The surface this nanobody covers lies on the GAF domain of chicken cone cGMP-specific 3',5'-cyclic phosphodiesterase subunit alpha'. It is a patch of strands and loops bordered by helices, with exposed hydrophobic side chains set among charged ones. All the structures described here are predicted, and every change in binding is a computer model's assessment of them, not a measurement.

Target sequence: SMEKIVHKTLQRLSQLLARDRCSMFICRSRNGIPEVATRLLNVTPTSKFEDNLVNPDKETVFPLDIGIAGWVAHTKKFFNIPDVKKNNHFSDYLDKKTGYTTVNMMAIPITQGKEVLAVVMALNKLNASEFSKEDEEVFKKYLNFISLVL

Starting nanobody: EVQLVESGGGVVQPGRSLRLSCAASGFTFSKSSMHWVRQAPGKGLEWIGNILPEGPTYYNPSLKSLVTISRDDSTNTLYLQMNSLRAEDTAIYYCARVDIGGIDENRPKYYWGKGTLVTVSS

Predicted complex (target, then binder):
């Protein structure tokens, strides 16, 4: 499936970037209202697809104006965020639900034309305080592949 | 408690302009994103757009050239300017504030006004 292909790509990114995990949100409209929803959460090099895939009845849903995913979807921009607590768009809601602490991240829109289909995040660079410029280039290059699969 | 009260609706001739207002109370308006949504008779909800704190606006692409959303944080008021109105713009217009739900919820919590009816009729 499409989700399995994306999952494998995120696992490989996890290995290449030396980061704690990756997640993906889907951008959609529900009842005419735009939103982002969790689709793949907490993908690591060793995690199982079945544990990372979010079933529709278990989605966490955000409006576009709350959280980093919505901010990326609105602006259509890549962000490297060295300290999420200093970013006015960060919401710790998902962290609280999952028991995870996000410190730094990269987030990028996956686009088709002018439309943002998804937002992918790399969370918590291991053994460093932030993601490097080299990390940014790897992240961007790999995610071009995801846009072809979606 | 969050309260949202829309006003400015009514009957208007095609081609005219109309500005709707939404008076907000019960929350820190200046730090909140605000939305406009409409519902034409017999149709589902149609998102018009939103305005974030400090003013960036985002619009439904199909409506972008027809509407302008603005806010006045000193009076806690949200505005929708509509120009060149047509019969298909007849709808109930709602303002909304969205908040993220509690830790046990998976969906955002929307606070809706009661709406204001706009009828575009010749």
């Amino acid at each position: 499936s499409m989700e399995k292909i994306v999952h494998k790509t995120l696992q490989r990114l996890s290995q290449l970037l030396a980061r704690d995990r990756c997640s993906m949100f889907i951008c959609r409209s529900r009842n005419g209202i735009p939103e982002v929803a969790t689709r793949l959460l907490n993908v690591t090099p060793t995690s199982k697809f079945e544990d990372n895939l979010v079933n529709p009845d278990k989605e966490t849903v955000f409006p576009l104006d709350i959280g980093i995913a919505g901010w990326v979807a609105h602006t259509k921009k890549f962000f490297n965020i060295p300290d999420v607590k200093k970013n006015n768009h960060f919401s710790d809601y998902l962290d609280k639900k999952t028991g995870y602490t996000t410190v730094n991240m990269m987030a990028i829109p996956i686009t088709q034309g002018k439309e943002v289909l998804a937002v992918v995040m790399a969370l918590n660079k291991l053994n460093a305080s932030e993601f490097s410029k080299e990390d940014e280039e790897v992240f961007k290059k790999y995610l071009n592949f995801i846009s072809l699969v979606l | 408690e969050v309260q949202l009260v829309e006003s400015g609706g009514g009957v208007v001739q095609p081609g005219r302009s109309l500005r709707l207002s939404c008076a907000a109370s019960g929350f820190t308006f200046s730090k909140s994103s605000m939305h406009w949504v409409r519902q034409a008779p017999g149709k589902g909800l149609e998102w018009i757009g939103n305005i974030l704190p400090e003013g960036p606006t985002y619009y439904n692409p199909s409506l972008k050239s027809l509407v302008t959303i603005s806010r006045d944080d000193s009076t806690n008021t949200l505005y929708l300017q509509m120009n060149s109105l047509r019969a298909e713009d007849t709808a109930i217009y709602y303002c909304a504030r969205v908040d993220i739900g509690g830790i046990d919820e998976n969906r955002p919590k929307y606070y809706w006004g009661k709406g204001t009816l706009v009828t575009v009729s010749s």

At the outset, the binder's framework rests against the target's Gly32, Ile33 and Pro34. Its first two binding loops, CDR1 and CDR2, gather around the target's Asp65, while CDR3 follows the strand bearing target Val61 and Phe62 and reaches Tyr93 and Lys97. Mutations are always in the binder, and each variant is built on and compared with the current lead, initially this starting design.

The first variant has valine in place of Ile100, a CDR3 residue nestled against the target's Phe62, Ile66 and Tyr93. The modelled interaction gets much weaker, and no reliable binding arrangement emerges. Valine is one carbon smaller and may fill this hydrophobic patch less well in the starting design, but there are no contacts to test that idea against.

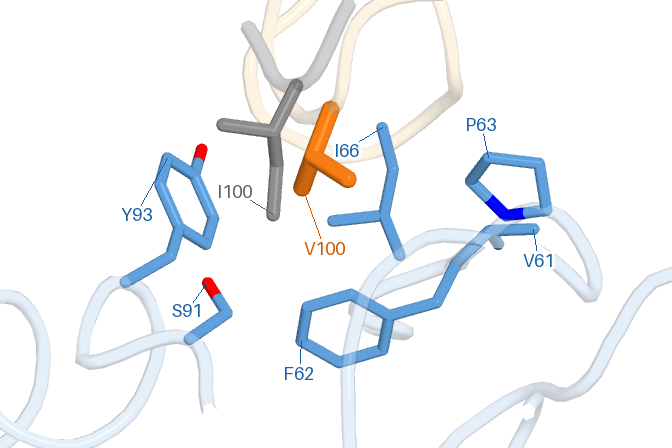
Valine (new, orange) in place of Ile100 (old, gray), with target residues including Phe62, Ile66 and Tyr93 in blue. Throughout, dashed lines are the polar contacts of just the one model drawn; the text goes by what most predictions agree on, which may be fewer bonds.

The next variant combines glycine in place of Leu52, arginine in place of Glu54, valine in place of Ile100 and leucine in place of Ile103. Leu52 leans on the target's Asp65, Glu54 has no steady partner, Ile100 fills the hydrophobic patch, and Ile103 meets target Lys96 and Lys97. The modelled interaction gets stronger, and this becomes the current lead.

Arg54 now hydrogen-bonds to the backbone of target Asn88. Gly52 hardly reaches the target's Asp65, which trades a hydrogen bond from binder His35 for one from Asn50. Val100 keeps isoleucine's partners, and Leu103 lies against target Lys97. Removing a greasy side chain beside a carboxylate may help, though no single mutation can be credited. Valine at 100, costly alone, is tolerated in this company.

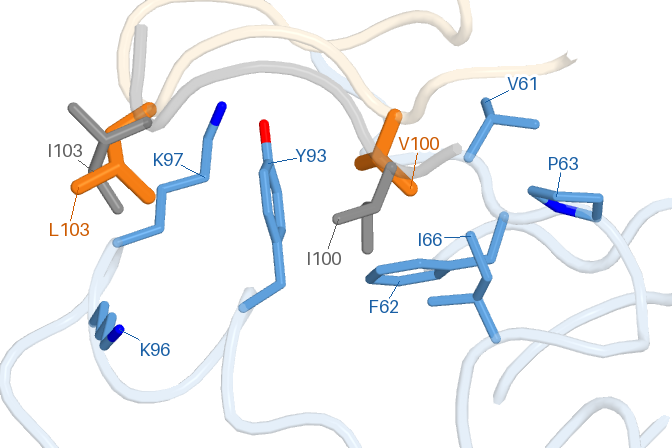
Valine in place of Ile100 and leucine in place of Ile103, near target Phe62, Ile66, Tyr93 and Lys97.

Tyrosine in place of Arg54 comes with serine in place of Pro56. The arginine holds the target's Asn88, while the proline only grazes its His89. The modelled interaction is about as strong as before, so the lead stands. Both new residues merely brush those partners, but CDR3 picks up contacts with target Arg30, Asp57 and Val61, perhaps offsetting the lost hydrogen bond.

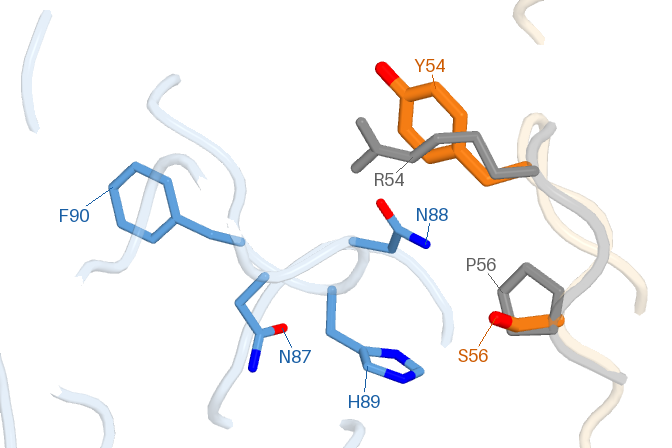
Tyrosine in place of Arg54 and serine in place of Pro56, beside target Asn88 and His89.

Another variant puts lysine in place of Gly52, at the edge of the target's Asp65, and phenylalanine in place of Arg54, the partner of target Asn88. The result is a much weaker modelled interaction. Lys52 bonds to the backbone of Asp65 without forming a salt bridge, Phe54 finds no lasting contact, and binder Val100 leaves target Phe62. Added bulk and a lost polar anchor may together unsettle the fit.

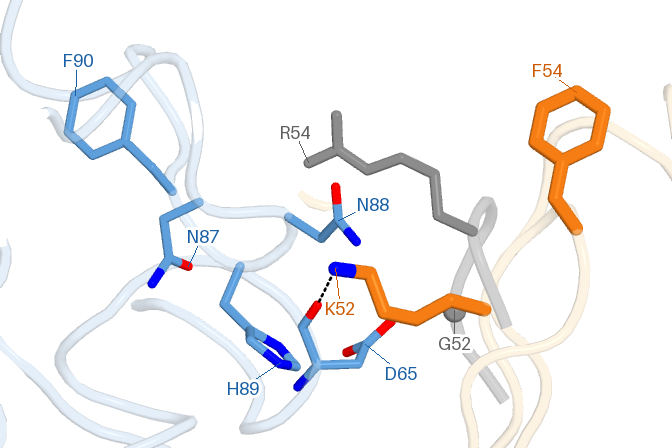
Lysine in place of Gly52 and phenylalanine in place of Arg54, with target Asp65, Asn88 and His89.

Phenylalanine in place of Tyr58 removes just a hydroxyl. This CDR2 tyrosine lies against the target's Leu64, Asp65 and His74 and hydrogen-bonds to its His89. The modelled interaction probably gets weaker. The ring keeps its packing but the bond to His89 disappears, suggesting that the hydroxyl contributes something of its own.

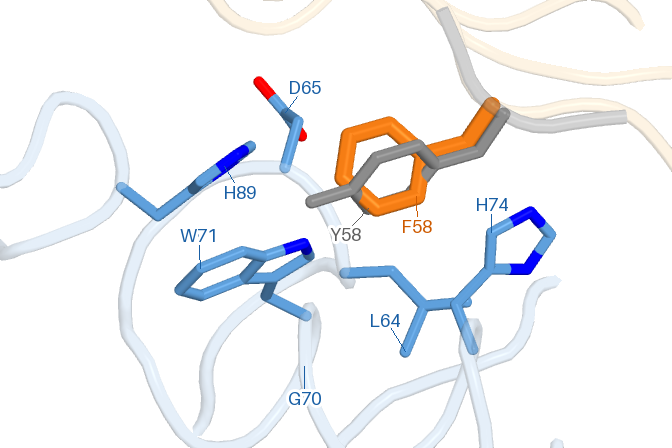
Phenylalanine in place of Tyr58, among target Leu64, Asp65, His74 and His89.

In CDR3, valine in place of Asn106 is paired with phenylalanine in place of Pro108. Asn106 touches target Lys58 and Glu59, bonds to Lys97 and pairs backbone to backbone with Val61, on which the binder's Pro108 also rests. A weaker modelled interaction is the likely outcome. Phe108 reaches the target's Arg30, Glu35 and Val61, but Val106 makes only glancing contacts, and binder Tyr110 loses its bond to Glu35. The extra packing apparently does not repay the lost hydrogen bonds.

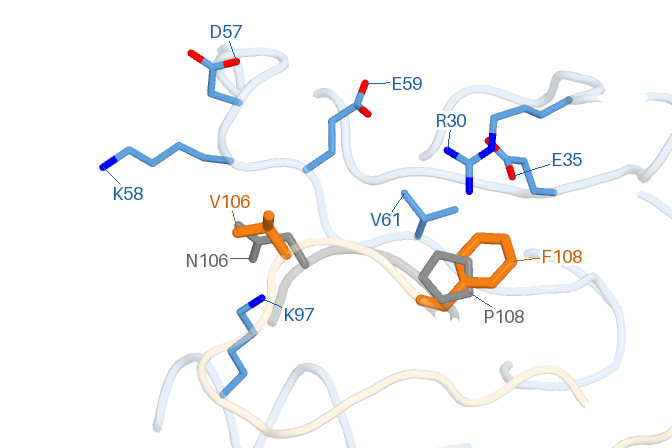
Valine in place of Asn106 and phenylalanine in place of Pro108, near target Arg30, Glu35, Val61 and Lys97.

Next come lysine in place of Gly52, histidine in place of Arg54, glycine in place of Tyr59 and aspartate in place of Glu105. Arg54 holds target Asn88, while the others only skim the target's Asp65, His74, Tyr93 and Lys97. The modelled interaction is essentially unchanged, and the lead stays. Lys52 again bonds to the Asp65 backbone, His54 sits free, and the Asp105 backbone bonds to target Tyr93 and Lys97. Those bonds may compensate for losses elsewhere; in any case, lysine at 52 can be accommodated.

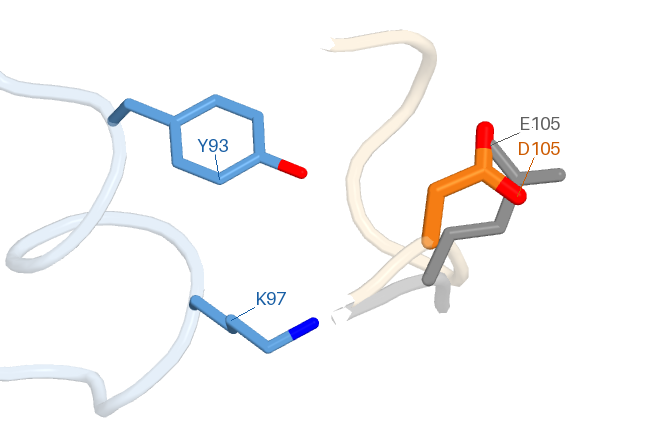
Aspartate in place of Glu105, beside target Tyr93 and Lys97.

Isoleucine in place of Gly102 adds a branched side chain where the CDR3 backbone hydrogen-bonds to the target's Tyr93. This probably weakens the modelled interaction. Ile102 settles against target Lys58 and Lys97, and the backbone bond is gone. Glycine allows turns that branched residues resist, so the loop may have to reshape.

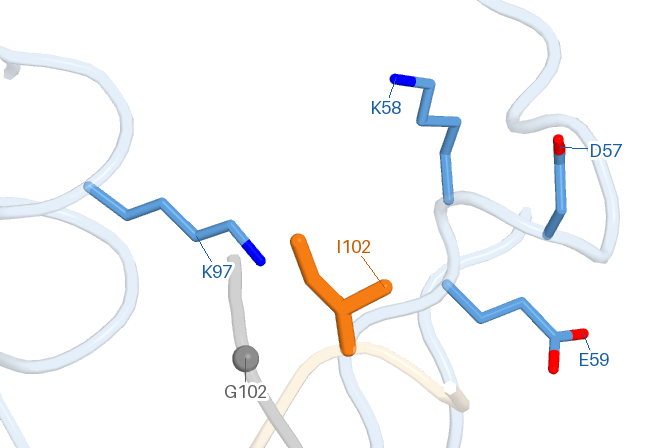
Isoleucine in place of Gly102 near target Lys58 and Lys97, with the old binder overlaid on the new pose.

A broader variant has glycine in place of Arg54 and isoleucine in place of each of Val98, Val100 and Leu103. On the target, these touch Asn88, Pro63, the patch around Phe62, and Lys97, respectively. The modelled interaction probably gets weaker. The isoleucines add contacts with target Ile33, Pro63 and Lys96, but Gly54 lets go of Asn88. That loss may outweigh the gains, a reminder that more contacts need not mean a better fit.

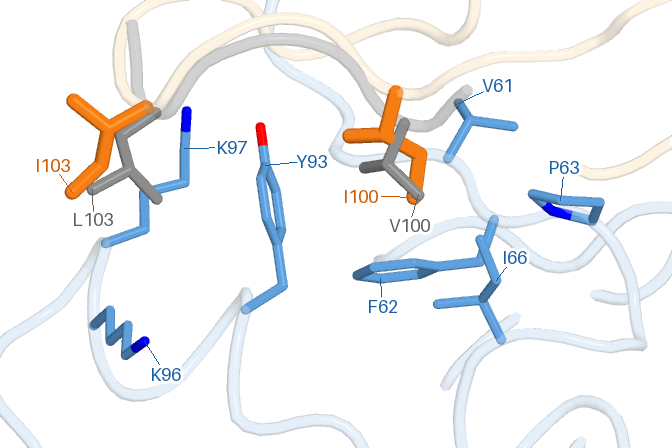
Isoleucine in place of both Val100 and Leu103, with target Phe62, Pro63, Tyr93, Lys96 and Lys97.

Tyrosine in place of Arg54 returns, now with serine in place of Gly102. The old residues hydrogen-bond to the target's Asn88 and Tyr93, respectively. The modelled interaction holds roughly level, and neither mutation is kept. Tyr54 has no stable partner, but Ser102 bonds to target Lys97, and binder Leu103 pairs its backbone with target Glu59. Gains in CDR3 may balance losses in CDR2.

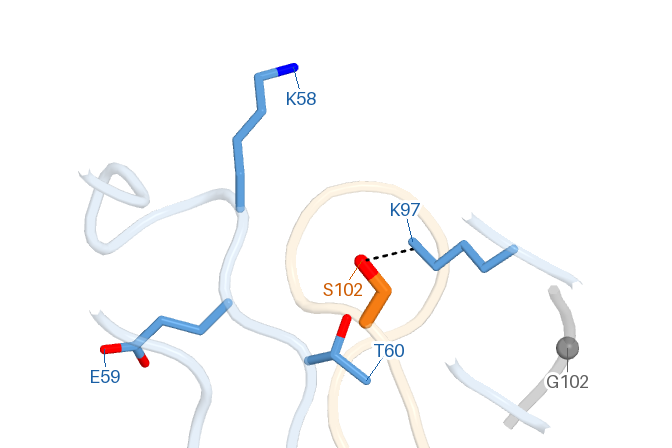
Serine in place of Gly102 near target Glu59 and Lys97, with the old binder superimposed on the new pose.

The following variant carries aspartate in place of Ser32, serine in place of Pro53, asparagine in place of Pro56 and glycine in place of Asp104. The prolines lightly touch the target's Asp65 and His89, and the other two have no regular contact. The modelled interaction becomes far weaker, with no dependable placement of the binder. Losing two prolines and gaining a glycine could make the loops too flexible, although the cause cannot be isolated.

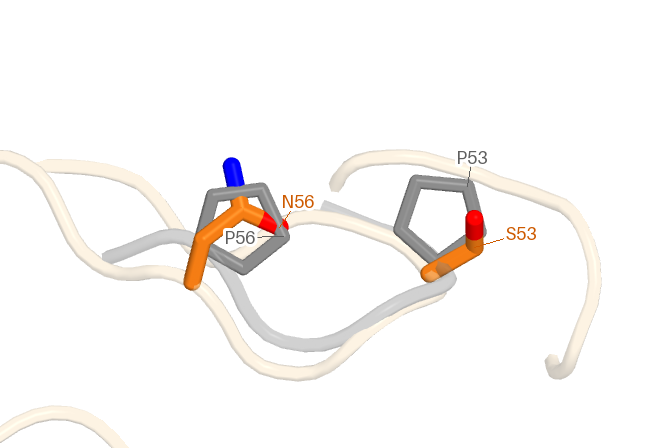
Asparagine in place of Pro56 and serine in place of Pro53, with the old binder overlaid on the new pose and no target residue close enough to draw.

Tryptophan in place of Arg54 is tried with glutamate in place of Asp104. Of the old pair, only the arginine steadily engages the target, at Asn88. The modelled interaction is probably weaker. Neither new side chain finds a partner, and binder Tyr58 and Tyr110 lose their bonds to target His89 and Glu35. As with the other rings tried at 54, size seems unable to reproduce arginine's long, flexible reach to a backbone oxygen.

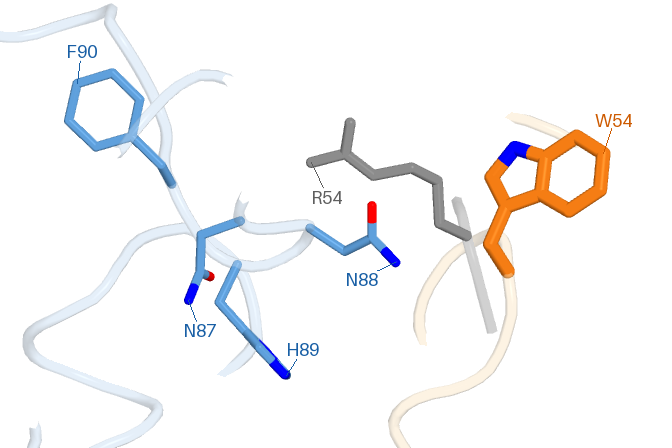
Tryptophan in place of Arg54, by the target loop from Asn87 to Phe90.

Phenylalanine in place of Tyr58 now joins glycine in place of Val100, alanine in place of Gly101 and isoleucine in place of Leu103. Tyr58 bonds to target His89, Val100 covers the hydrophobic patch, Gly101 grazes target Tyr93, and Leu103 meets target Lys97. The modelled interaction gets weaker. Phe58, Ala101 and Ile103 reach the target's Trp71, Val61 and Ile66, respectively, but Gly100 makes no steady contact. Stripping the side chain from the patch, along with the tyrosine hydroxyl, is a plausible cause.

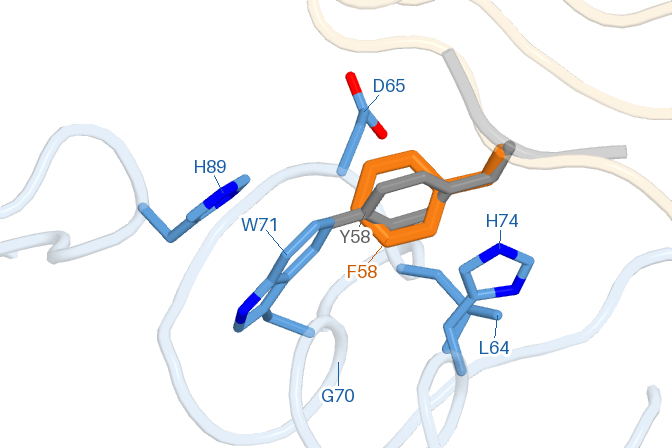
Phenylalanine in place of Tyr58, with target Leu64, Trp71, His74 and His89.

Another combination places histidine in place of Ser33, threonine in place of Tyr58, valine in place of Glu105 and lysine in place of Asn106. Glu105 only skims the target, but Ser33 bonds to target Asp65, Tyr58 to target His89, and Asn106 to target Val61 and Lys97. The modelled interaction weakens sharply, leaving no trustworthy pose. Disturbing hydrogen bonds in all three loops at once may be more than the interface can absorb.

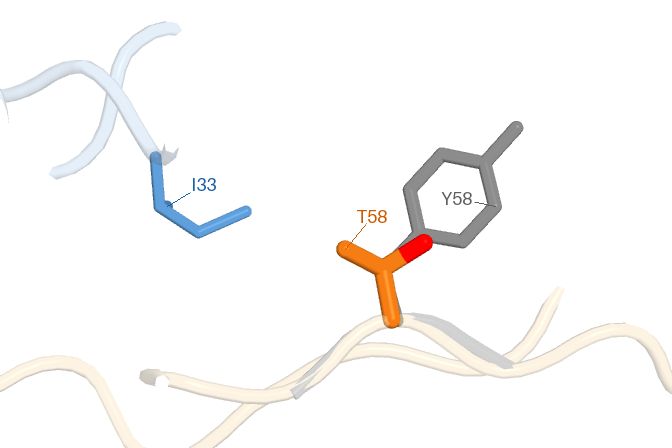
Threonine in place of Tyr58 with target Ile33, the old binder laid over the new pose.

Phenylalanine in place of Pro56 changes a CDR2 residue that scarcely reaches the target's His89. The modelled interaction gets much stronger, making this the current lead. Phe56 lies against both Asn88 and His89 of the target. Because the mutation comes alone, it earns the credit: a broad, flat ring probably covers a surface that proline and serine are too small to use.

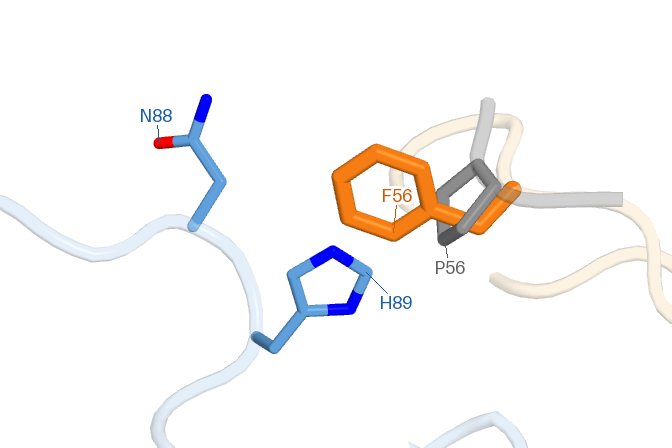
Phenylalanine in place of Pro56, beside target Asn88 and His89.

CDR3 then receives valine in place of Leu103, histidine in place of Asp104, glutamine in place of Pro108 and leucine in place of Tyr110. In the current lead, Leu103 brushes target Asp57 and Glu59, Asp104 forms a salt bridge with target Lys58, Pro108 is free, and Tyr110 engages target Ile33 and Glu35. There is little change in the modelled interaction, and the lead remains.

Val103 pairs with the backbone of target Glu59, and Gln108 bonds to target Arg30 and Val61. Meanwhile, His104 gives up the salt bridge and Leu110 the hydrogen bond to Glu35. The exchanges appear to cancel.

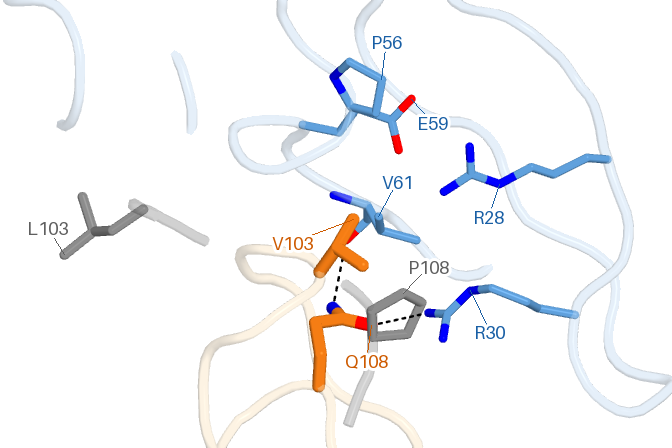
Valine in place of Leu103 and glutamine in place of Pro108 near target Arg30, Glu59 and Val61, with the old binder overlaid on the new pose.

Alanine in place of Thr28 and aspartate in place of Arg107 alter CDR1 and CDR3 residues that have no steady target contact in the current lead. The modelled interaction stays about the same, so the pair is not carried forward. Asp107 just reaches the target's Arg30. The charges are complementary, but so light a touch may be worth little, and binder Tyr58 loses contact with target Trp71 and its bond to His89.

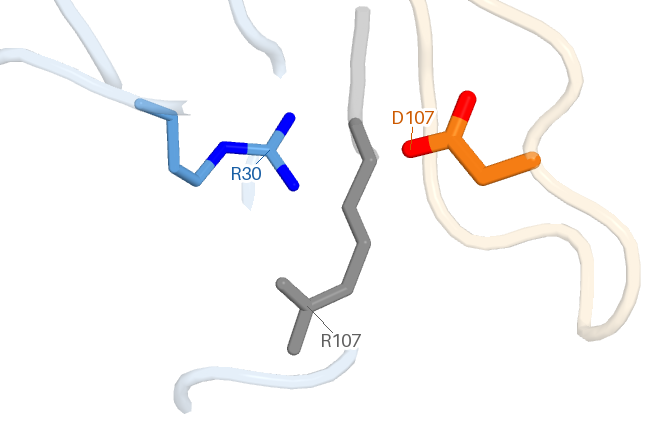
Aspartate in place of Arg107 near target Arg30, with the old binder superimposed on the new pose.

Aspartate in place of Arg107 is also paired with valine in place of Phe29, in CDR1. Again, neither old residue consistently touches the target. The modelled interaction gets stronger, and this variant becomes the current lead. Neither new residue makes a steady contact, so contacts do not explain the gain. Aspartate may ease repulsion from the target's Arg28 and Arg30, but it brings no gain in the preceding variant, which suggests a role for Val29 or for the combination.

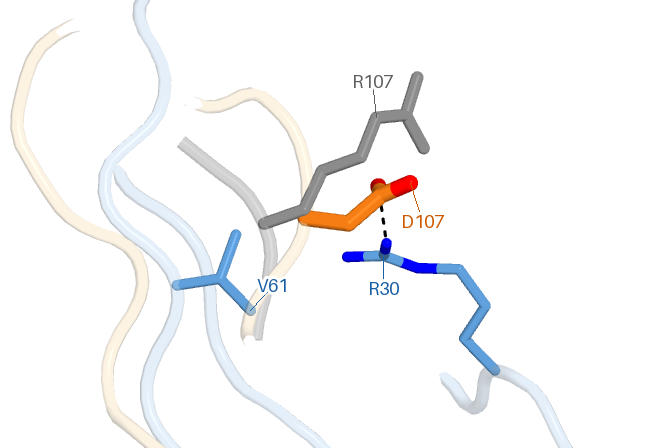
Aspartate in place of Arg107, with target Arg30 and Val61.

Leucine in place of Gly52, proline in place of Phe56, isoleucine in place of Val100 and arginine in place of Asp107 restore four starting residues. Gly52 grazes target Asp65, Phe56 covers target Asn88 and His89, Val100 occupies the hydrophobic patch, and Asp107 is free. The modelled interaction gets much weaker, and the lead is retained.

The binder shifts, Pro56 has no stable contact, and framework Trp47 loses its backbone bond to target Gly32. Arg107 forms a salt bridge with target Glu59 but sits close to the target's Arg28 and Arg30. The missing ring and the like charges are both plausible contributors.

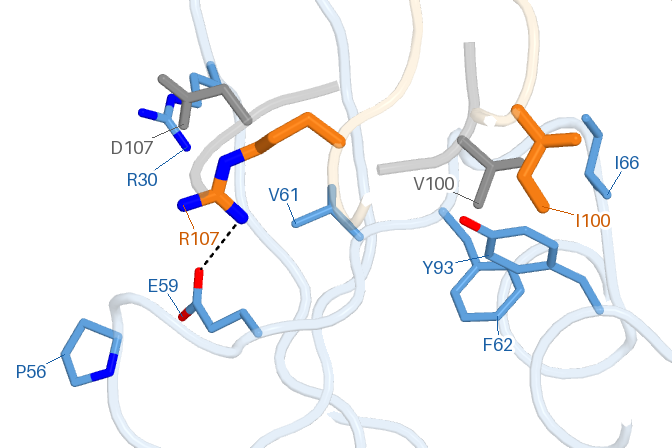
Isoleucine in place of Val100 and arginine in place of Asp107, with target Arg30, Glu59, Phe62 and Tyr93.

The best design overall carries Val29, Gly52, Arg54, Phe56, Val100, Leu103 and Asp107, and its modelled interaction is much stronger than that of the starting nanobody.

Final sequence: EVQLVESGGGVVQPGRSLRLSCAASGFTVSKSSMHWVRQAPGKGLEWIGNIGPRGFTYYNPSLKSLVTISRDDSTNTLYLQMNSLRAEDTAIYYCARVDVGGLDENDPKYYWGKGTLVTVSS

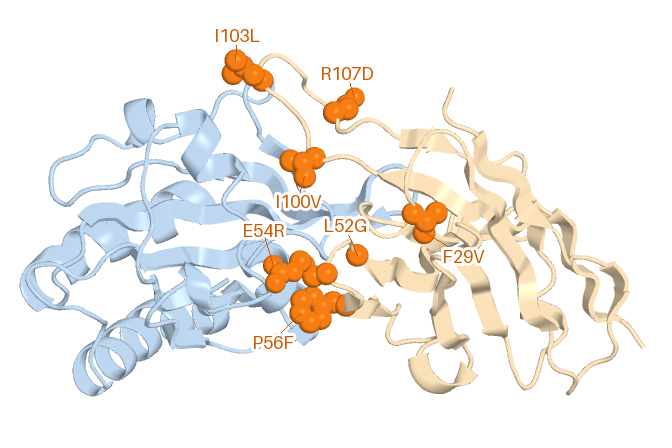
The whole final complex, with the target pale blue, the binder pale orange and side chains that differ from the start shown as orange spheres.

The predictions favor a binder whose CDR2 covers the target's Asn88 and His89. Phenylalanine at binder position 56 has the clearest support. Tyrosine at 58 offers both a ring and a probably useful hydroxyl, and arginine at 54 holds Asn88 as no tested replacement does, though some combinations do as well without it. Around the target's Asp65, the favored design has small polar donors, Ser33 and Asn50, with glycine at 52.

In CDR3, the predictions favor a branched hydrophobic residue at 100 against target Phe62, Ile66 and Tyr93, its best size depending on the other mutations, and a small residue at 102. Aspartate at 107, near the target's arginines, is favored together with valine at 29. The binder's Trp47, Tyr110 and Trp112 complete the interface around target Ile33. The changes to avoid, by these predictions, are removing the side chain at 100, adding bulk at 102, and disturbing several hydrogen-bonding or loop-shaping residues at once.